Sequence changes in a nanobody against ribosomal protein uL29: a residue-by-residue account

An arginine on a long helix was the most distinctive feature of this site, because its positive charge lay within reach of two acidic side chains from the binder. The target was the large ribosomal subunit protein uL29 from an unclassified candidate division NC10 bacterium, and the binder was a nanobody. All structures and outcomes described here were computed by a structure prediction model; none was measured in the laboratory.

Target sequence: MKFDELKDLTAEELRQKATELQEDLFKLRLRQSTTQLENPMRIRQLRRDIARIRTAQRALADAGPGAPAKGAAQP

Starting nanobody sequence: QVQLVESGGGLVQPGGRLRLSCAASGFTFRSYSLQWYRQSPGTERELVAAIDRILGTTDYGDSVKGRFTISRDNAKTTVYLEMNSLKPEDTATYYCSADNKDDEYWGRGTQVTVSS

Predicted starting complex, target first:
């Protein structure tokens, strides 16, 4: 999902996805010692996606209540 | 019972192309991130490509970026790896993997050999 598509999400949807990414990142970091695989690419991917969601959350908060996600038809 | 079954490997000349498939069953496929790993004898298994379950974003190892493409088809419960411009150093056993916060599953692998 591109950043532009994140603008179409509600505040609750962004919060849900951020939580899931953070849980996946936490699990990946805990598995490091048991899998013998270093996954710096996956860790970087998850951190990058979390940062993208936080940017969208700030943009939504700065626009105030009722501000449309980019794809929403709002007056 | 969970299964991940890779196919599409084989012998190909340098510069050639292959498409790997990994058919999944026994779990809710759309709720998992998918990856392709590869391993040559005497080396550590390395992550080649990933598609994430949350945002659907993709990422690639530096040595394959621009040549390989990962994709998923949730209706067929299958993950793919399109491999173009193949090189001898791409020779390896390729494994698919599926994970989320709770679970991690692995396929048995398919051999890809790039040789002139």
């Amino acid at each position: 999902m591109k950043f532009d598509e994140l603008k179409d999400l509600t505040a609750e949807e962004l919060r849900q996805k951020a939580t899931e990414l953070q849980e996946d990142l936490f699990k990946l970091r805990l598995r490091q010692s048991t899998t013998q695989l270093e996954n710096p690419m996956r860790i970087r991917q998850l951190r990058r996606d979390i940062a993208r969601i936080r940017t969208a959350q700030r943009a939504l908060a700065d626009a105030g209540p009722g501000a449309p996600a980019k794809g929403a038809a709002q007056p | 019972q969970v299964q991940l079954v890779e196919s599409g490997g084989g012998l190909v000349q340098p510069g050639g192309r292959l498409r790997l498939s990994c058919a999944a069953s026994g779990f809710t496929f759309r709720s998992y991130s998918l990856q392709w790993y590869r391993q040559s004898p005497g080396t550590e298994r390395e992550l080649v490509a990933a598609i994430d379950r949350i945002l659907g974003t993709t990422d690639y190892g530096d040595s394959v970026k621009g040549r390989f493409t990962i994709s998923r088809d949730n209706a067929k419960t299958t993950v793919y790896l399109e491999m173009n411009s193949l090189k001898p150093e791409d020779t390896a056993t390729y494994y698919c993997s599926a994970d989320n916060k709770d679970d991690e599953y692995w396929g048995r692998g398919t051999q890809v050999t790039v040789s002139s």

Residues are numbered sequentially along each chain shown. The arginine is target Arg31, which the starting model paired with binder Asp99 and Glu104 in CDR3. Nearby, binder Arg53 in CDR2 formed a salt bridge with target Asp24, and binder Asp59 formed one with target Arg48. Between these charges, binder Ile54 and Leu55 packed against a greasier patch that included target Leu21 and Ile53. Each variant below was built on the current lead, meaning the best design so far.

1. The first variant carried Thr57→Ser in CDR2. The mutation was predicted to improve binding, and it became the current lead. Thr57 had hydrogen-bonded to target Gln45 and Asp49 and had packed on Asp49. Ser57 kept the hydrogen bonds but lost the packing. Elsewhere, binder Leu55 gained contact with target Leu6, while binder Asp99 lost its salt bridge with Arg31. Serine retains the hydroxyl in a smaller side chain, which probably suited this polar spot.

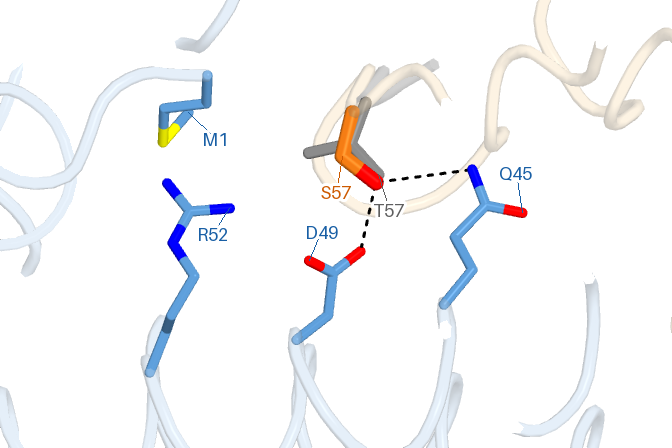
Close-up of Thr57→Ser, with the old side chain in gray, the new one in orange, and target residues Met1, Gln45, Asp49 and Arg52 in blue. In every panel, a dashed line is a polar contact in that particular model; a bond that most other predictions lack is treated as absent in the text.

2. Glu104→Gly, in CDR3, was disfavored by the calculation, and the current lead stayed in place. Glu104 had formed a salt bridge with target Arg31, whereas Gly104 made no steady contact with the target. The backbone hydrogen bonds from binder Asn100 and Asp103 to target Lys27 also disappeared. The likeliest reason is the loss of a negative charge opposite Arg31.

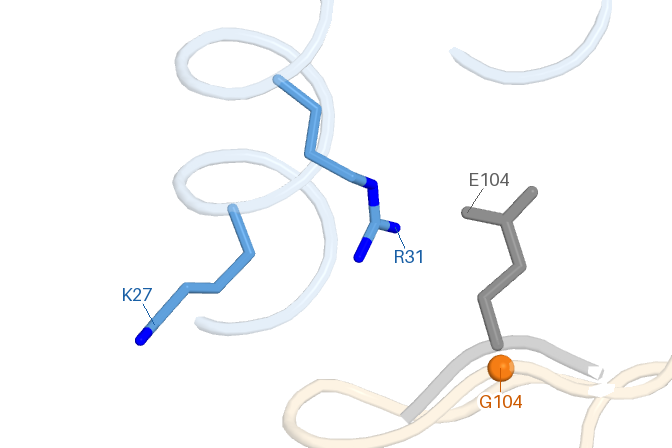
Close-up of Glu104→Gly, with target residues Lys27 and Arg31.

3. The next variant combined Ala50→Ser + Ile51→Asp in CDR2 with Asp103→Pro in CDR3. Predicted affinity decreased sharply, and the variant was dropped. Ala50 and Ile51 had only grazed the target, near Gln45, while the backbone of Asp103 had hydrogen-bonded to target Lys27. The model could not place the variant reliably, so its new contacts cannot be read. Proline's rigidity may have disturbed the CDR3 backbone, but the three mutations were not separated.

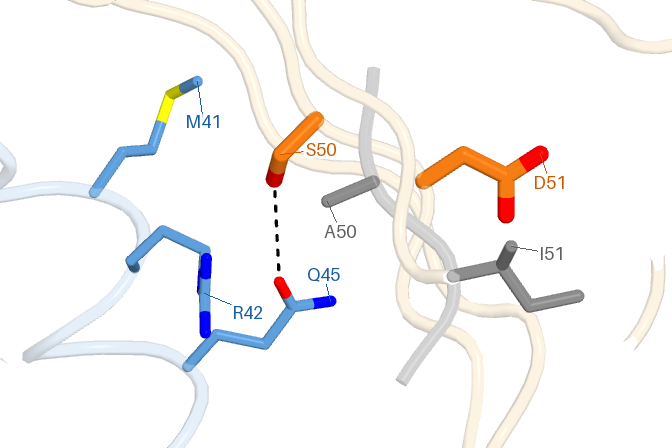
Close-up of Ala50→Ser and Ile51→Asp, with target residues Met41, Arg42 and Gln45.

4. Arg53→Tyr + Ser57→Thr + Asp59→Thr, all in CDR2, came next. This variant was predicted to bind far more weakly, and the lead was retained. Arg53 had paired with target Asp24, and Asp59 with target Arg48, while Ser57 had bonded to Gln45 and Asp49. No trustworthy pose emerged. Because Thr57 had been present in the starting design, the loss of two charged partners is the more plausible cause, though their shares are unknown.

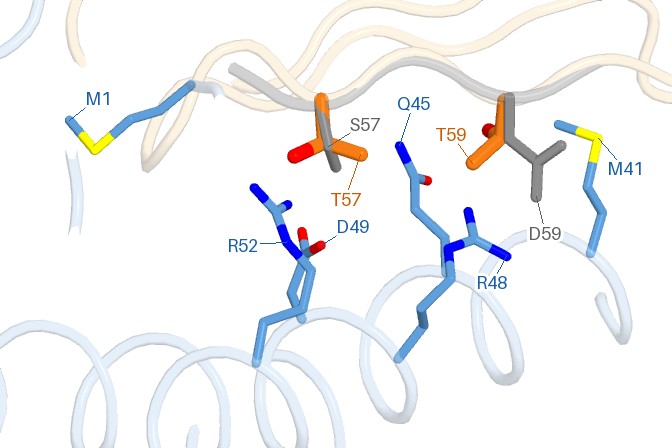
Close-up of Ser57→Thr and Asp59→Thr, with the variant laid onto the earlier design's pose and target residues Met1, Met41, Gln45, Arg48, Asp49 and Arg52.

5. Ser33→Arg in CDR1 was paired with Asp102→Asn in CDR3. The pair was expected to hurt binding badly, and it was not carried forward. In the lead, Ser33 made slight contact with target Arg42, and Asp102 with target Lys27. The variant's own arrangement was too uncertain to interpret. A plausible reason is charge: one mutation brought a positive side chain towards Arg42, and the other removed a negative one near Lys27.

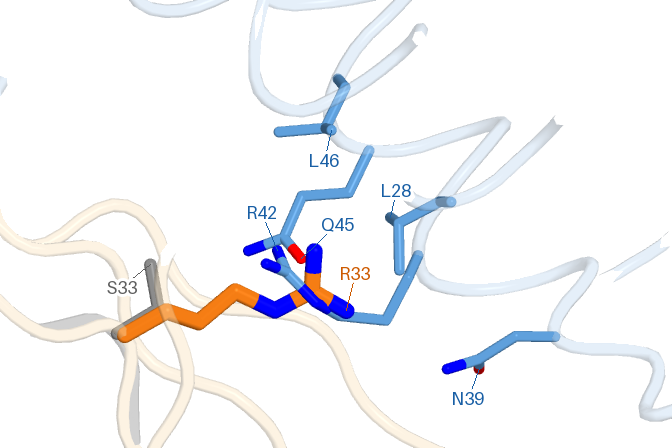
Close-up of Ser33→Arg, with the variant laid onto the earlier design's pose and target residues Leu28, Asn39, Arg42, Gln45 and Leu46.

6. Ser33→Gln was then tried together with Gly56→Phe in CDR2. The calculation strongly disfavored the pair, leaving the lead unchanged. Both original residues had been marginal, Ser33 beside target Arg42 and Gly56 beside target Met1. Both replacements were larger, so crowding is possible, but without a dependable pose the blame could not be assigned.

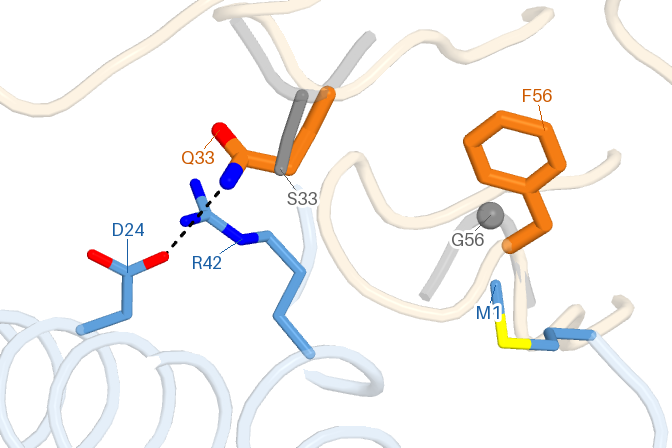
Close-up of Ser33→Gln and Gly56→Phe, with target residues Met1, Asp24 and Arg42.

7. Ser33→Glu + Ile54→Leu + Lys101→His touched all three binding loops. Predicted affinity again fell steeply, and the variant was set aside. Ile54 had packed on target Lys17, Glu20 and Leu21, and its backbone had hydrogen-bonded to Lys17. Lys101 had packed on target Glu23, with a backbone hydrogen bond to Asp24. The replacement contacts could not be resolved. Glu33 would have offered Arg42 an opposite charge, so charge alone does not explain the result.

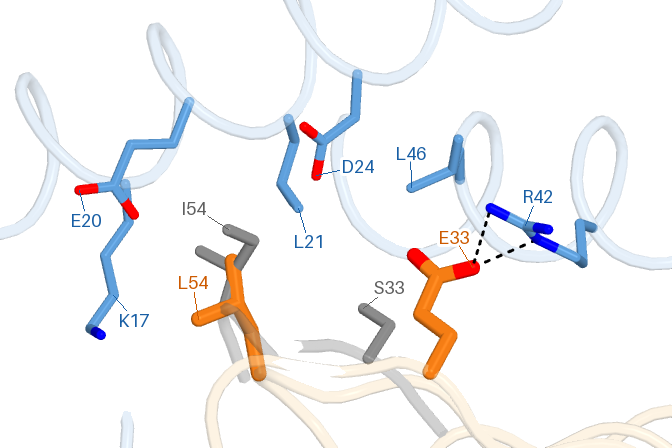
Close-up of Ile54→Leu and Ser33→Glu, with target residues Lys17, Glu20, Leu21, Asp24, Arg42 and Leu46.

8. Ile54→Val + Gly56→Phe, both in CDR2, formed the following variant. It was predicted to bind more tightly and became the current lead. Val54 still packed on target Lys17, Glu20 and Leu21 but lost the backbone hydrogen bond to Lys17. Phe56, like Gly56, only grazed Met1, and binder Leu55 lost its packing on Lys17. These contacts do not account for the gain, and neither mutation can be credited alone.

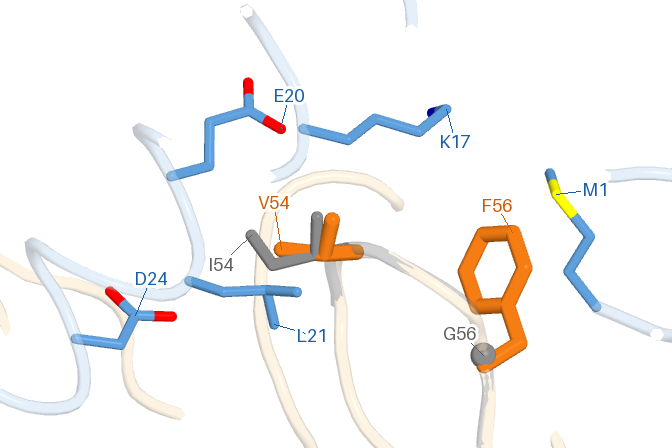
Close-up of Ile54→Val and Gly56→Phe, with target residues Met1, Lys17, Glu20, Leu21 and Asp24.

9. Ser33→Arg returned, this time with Ser57→Gly. The variant was predicted to impair binding severely, so the lead remained. Ser33 now hydrogen-bonded to target Arg42, and Ser57 bonded to Gln45 and Asp49. The variant gave no usable pose. Glycine has no side chain with which to replace serine's hydrogen bonds, while Arg33 would have faced another arginine; either could have contributed.

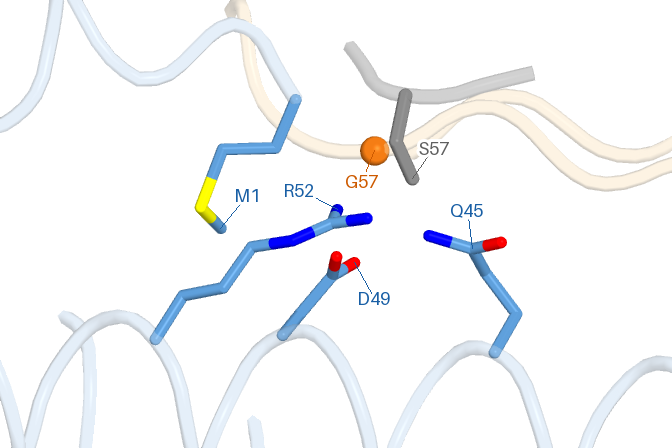
Close-up of Ser57→Gly, with target residues Met1, Gln45, Asp49 and Arg52.

10. Lys101→Gly, in CDR3, left predicted affinity essentially unchanged, and the lead was kept. Lys101 had packed on target Glu23. Gly101 instead made a backbone hydrogen bond to target Arg31, and neighboring Asp102 gained a salt bridge with Lys27, while Asn100 lost its backbone hydrogen bond to Lys27. The gains and losses appeared to offset each other.

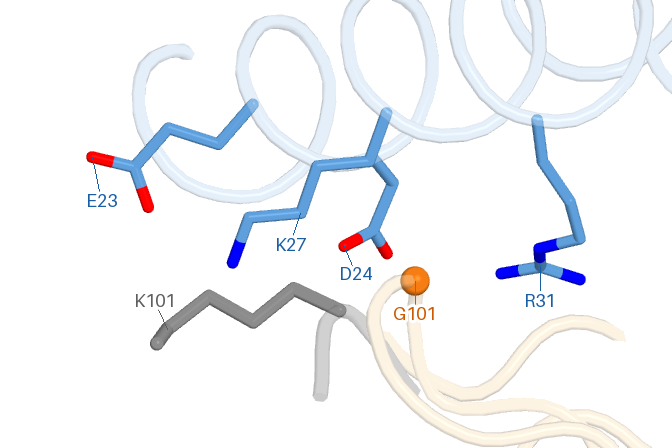
Close-up of Lys101→Gly, with target residues Glu23, Asp24, Lys27 and Arg31.

11. Arg53→Ala + Val54→Ile, adjacent in CDR2, made up the next variant. It was predicted to bind much more weakly and was rejected. Arg53 had held its salt bridge with target Asp24, and Val54 had packed on Lys17, Glu20 and Leu21. The modelled complex was too unsure to show what replaced them. Earlier leads had carried Ile54, so losing the positive charge opposite Asp24 is the likelier reason, although it was not tested alone.

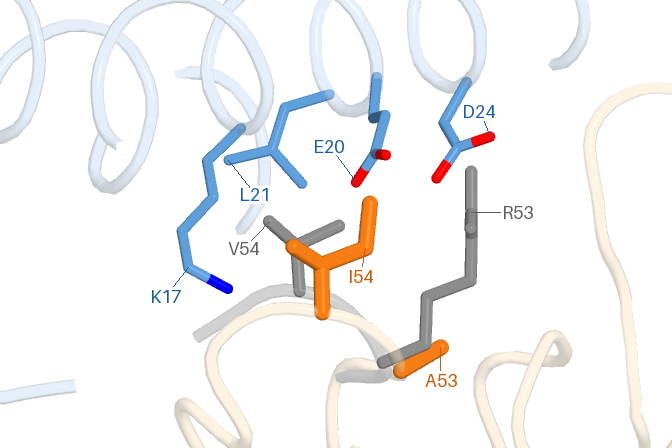
Close-up of Val54→Ile and Arg53→Ala, with target residues Lys17, Glu20, Leu21 and Asp24.

12. With Asp52→Asn in CDR2, the calculation showed no meaningful change, and the lead stayed. Asp52 had paired with target Arg42 but sat close to the like charges of Asp24 and Asp49. Asn52 gave up that salt bridge and hydrogen-bonded to Gln45 and Asp49 instead. Relief from repulsion may have balanced the lost attraction.

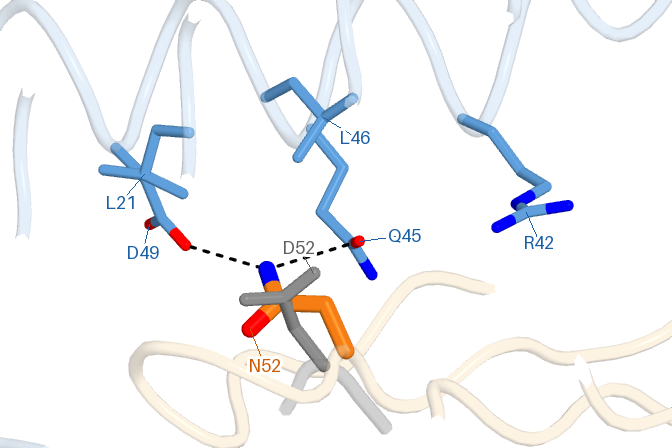
Close-up of Asp52→Asn, with target residues Leu21, Arg42, Gln45, Leu46 and Asp49.

13. Ser33→Pro + Phe56→Lys + Asn100→Lys spanned the three loops. Predicted affinity dropped heavily, and nothing was carried forward. Ser33 had hydrogen-bonded to target Arg42, the backbone of Asn100 had done so to Lys27, and Phe56 had merely grazed Met1. The variant could not be positioned with confidence. Lys100 would have set a positive charge near Lys27, one possible cause among three.

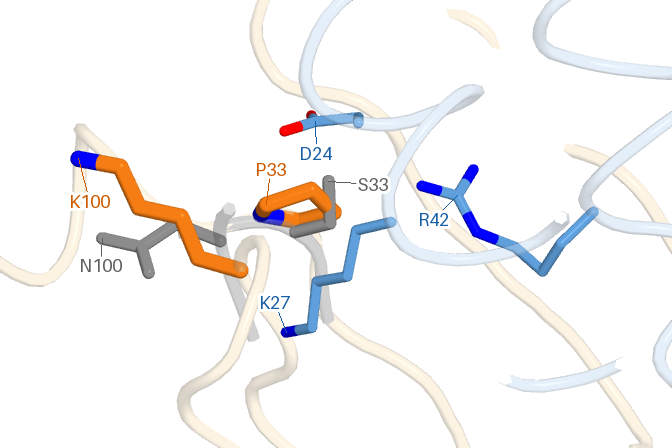
Close-up of Ser33→Pro and Asn100→Lys, with the variant laid onto the earlier design's pose and target residues Asp24, Lys27 and Arg42.

14. Ala50→Ile + Thr58→Ile in CDR2 were joined by Lys101→Leu in CDR3. The combination was favored by the calculation and became the current lead. Ile50 packed on target Arg42, and Leu101 exchanged Glu23 for Asp24, Lys27 and Leu28; Ile58 still only grazed Gln45. Binder Asp99 regained its salt bridge with Arg31, whereas Asp52 lost its own with Arg42. Added nonpolar surface probably helped, but the three shares are unknown.

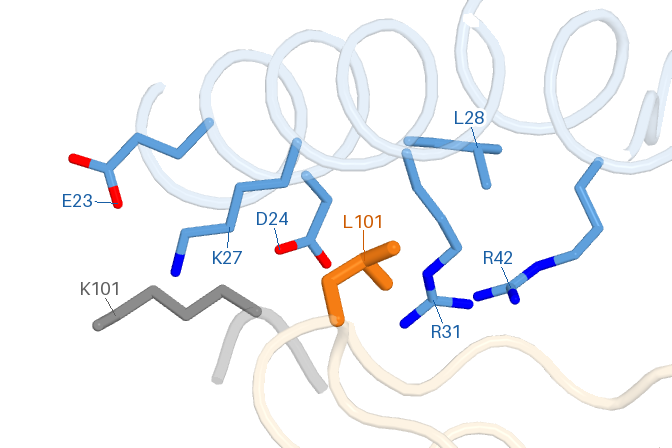
Close-up of Lys101→Leu, with target residues Glu23, Asp24, Lys27, Leu28, Arg31 and Arg42.

15. Phe56→Gly restored the original CDR2 residue. It was expected neither to help nor to hurt appreciably, and the lead was unchanged. Both residues made only slight contact with target Met1, which fits a side chain that contributed little here.

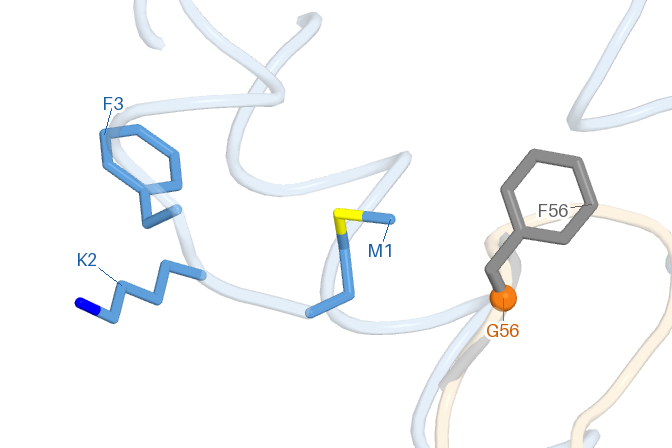
Close-up of Phe56→Gly, with target residues Met1, Lys2 and Phe3.

16. Leu55→Thr in CDR2 was combined with Asp99→Glu + Leu101→Pro in CDR3. The variant was predicted to bind far more weakly, and the lead was kept. Thr55 gained a hydrogen bond to target Asp49 but lost Leu55's packing on Leu6, Lys17 and Ile53. Pro101 no longer reached Leu28, while Glu99 preserved both salt bridges, with Arg31 and Arg42. Lost nonpolar contact at positions 55 and 101 is the likeliest cause.

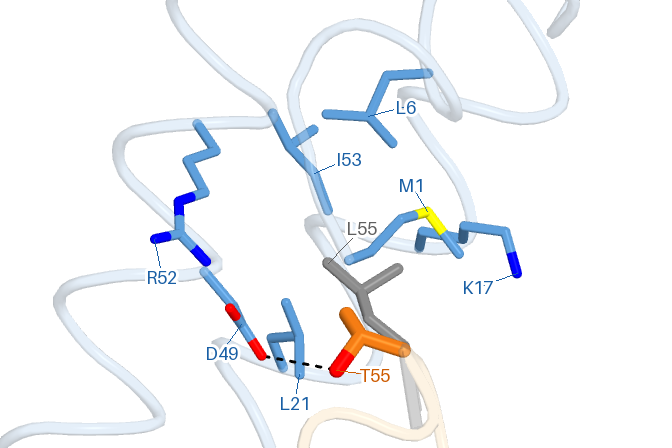
Close-up of Leu55→Thr, with target residues Met1, Leu6, Lys17, Leu21, Asp49, Arg52 and Ile53.

The best design overall was the variant of trial 14, predicted to bind far more tightly than the starting nanobody. It carried Ala50→Ile, Ile54→Val, Gly56→Phe, Thr57→Ser, Thr58→Ile and Lys101→Leu.

Best design sequence: QVQLVESGGGLVQPGGRLRLSCAASGFTFRSYSLQWYRQSPGTERELVAIIDRVLFSIDYGDSVKGRFTISRDNAKTTVYLEMNSLKPEDTATYYCSADNLDDEYWGRGTQVTVSS

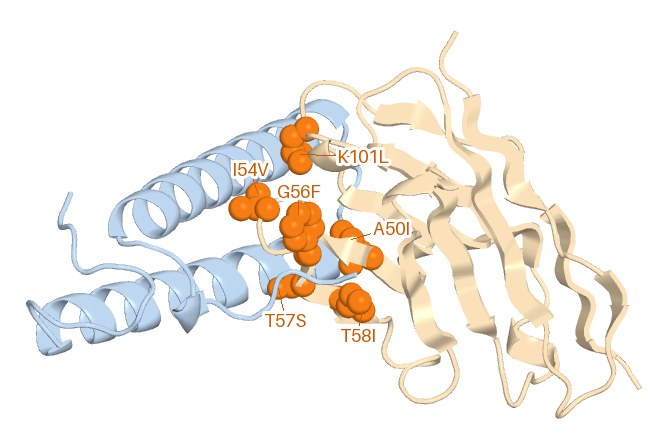
The whole final complex, with the target in pale blue, the binder in pale orange, and the side chains that differ from the start shown as orange spheres.

The predictions favor a binder that matches this target's charges and fills the nonpolar gaps between them. Glu104 should stay acidic opposite target Arg31, the clearest charge lesson because it was tested alone. Arg53 opposite Asp24 and Asp59 opposite Arg48 also appear worth keeping, though their replacements were tried only in combinations. Position 55 favors a large nonpolar side chain against Leu6, Leu21 and Ile53, and position 54 a branched one, with valine or isoleucine both accommodated. At position 57, a small hydroxyl side chain is favored, serine over threonine. Leucine at 101 and isoleucine at 50 belonged to a successful combination, but their separate value is unproven. Positions 52 and 56 seem tolerant: asparagine matched aspartate at the first, and glycine matched phenylalanine at the second. Ser33 is best left alone, since arginine, glutamine, glutamate and proline all appeared in failed variants, always with other mutations. Proline in CDR3 and extra positive charge near Lys27 or Arg42 are also best avoided, with the same caution.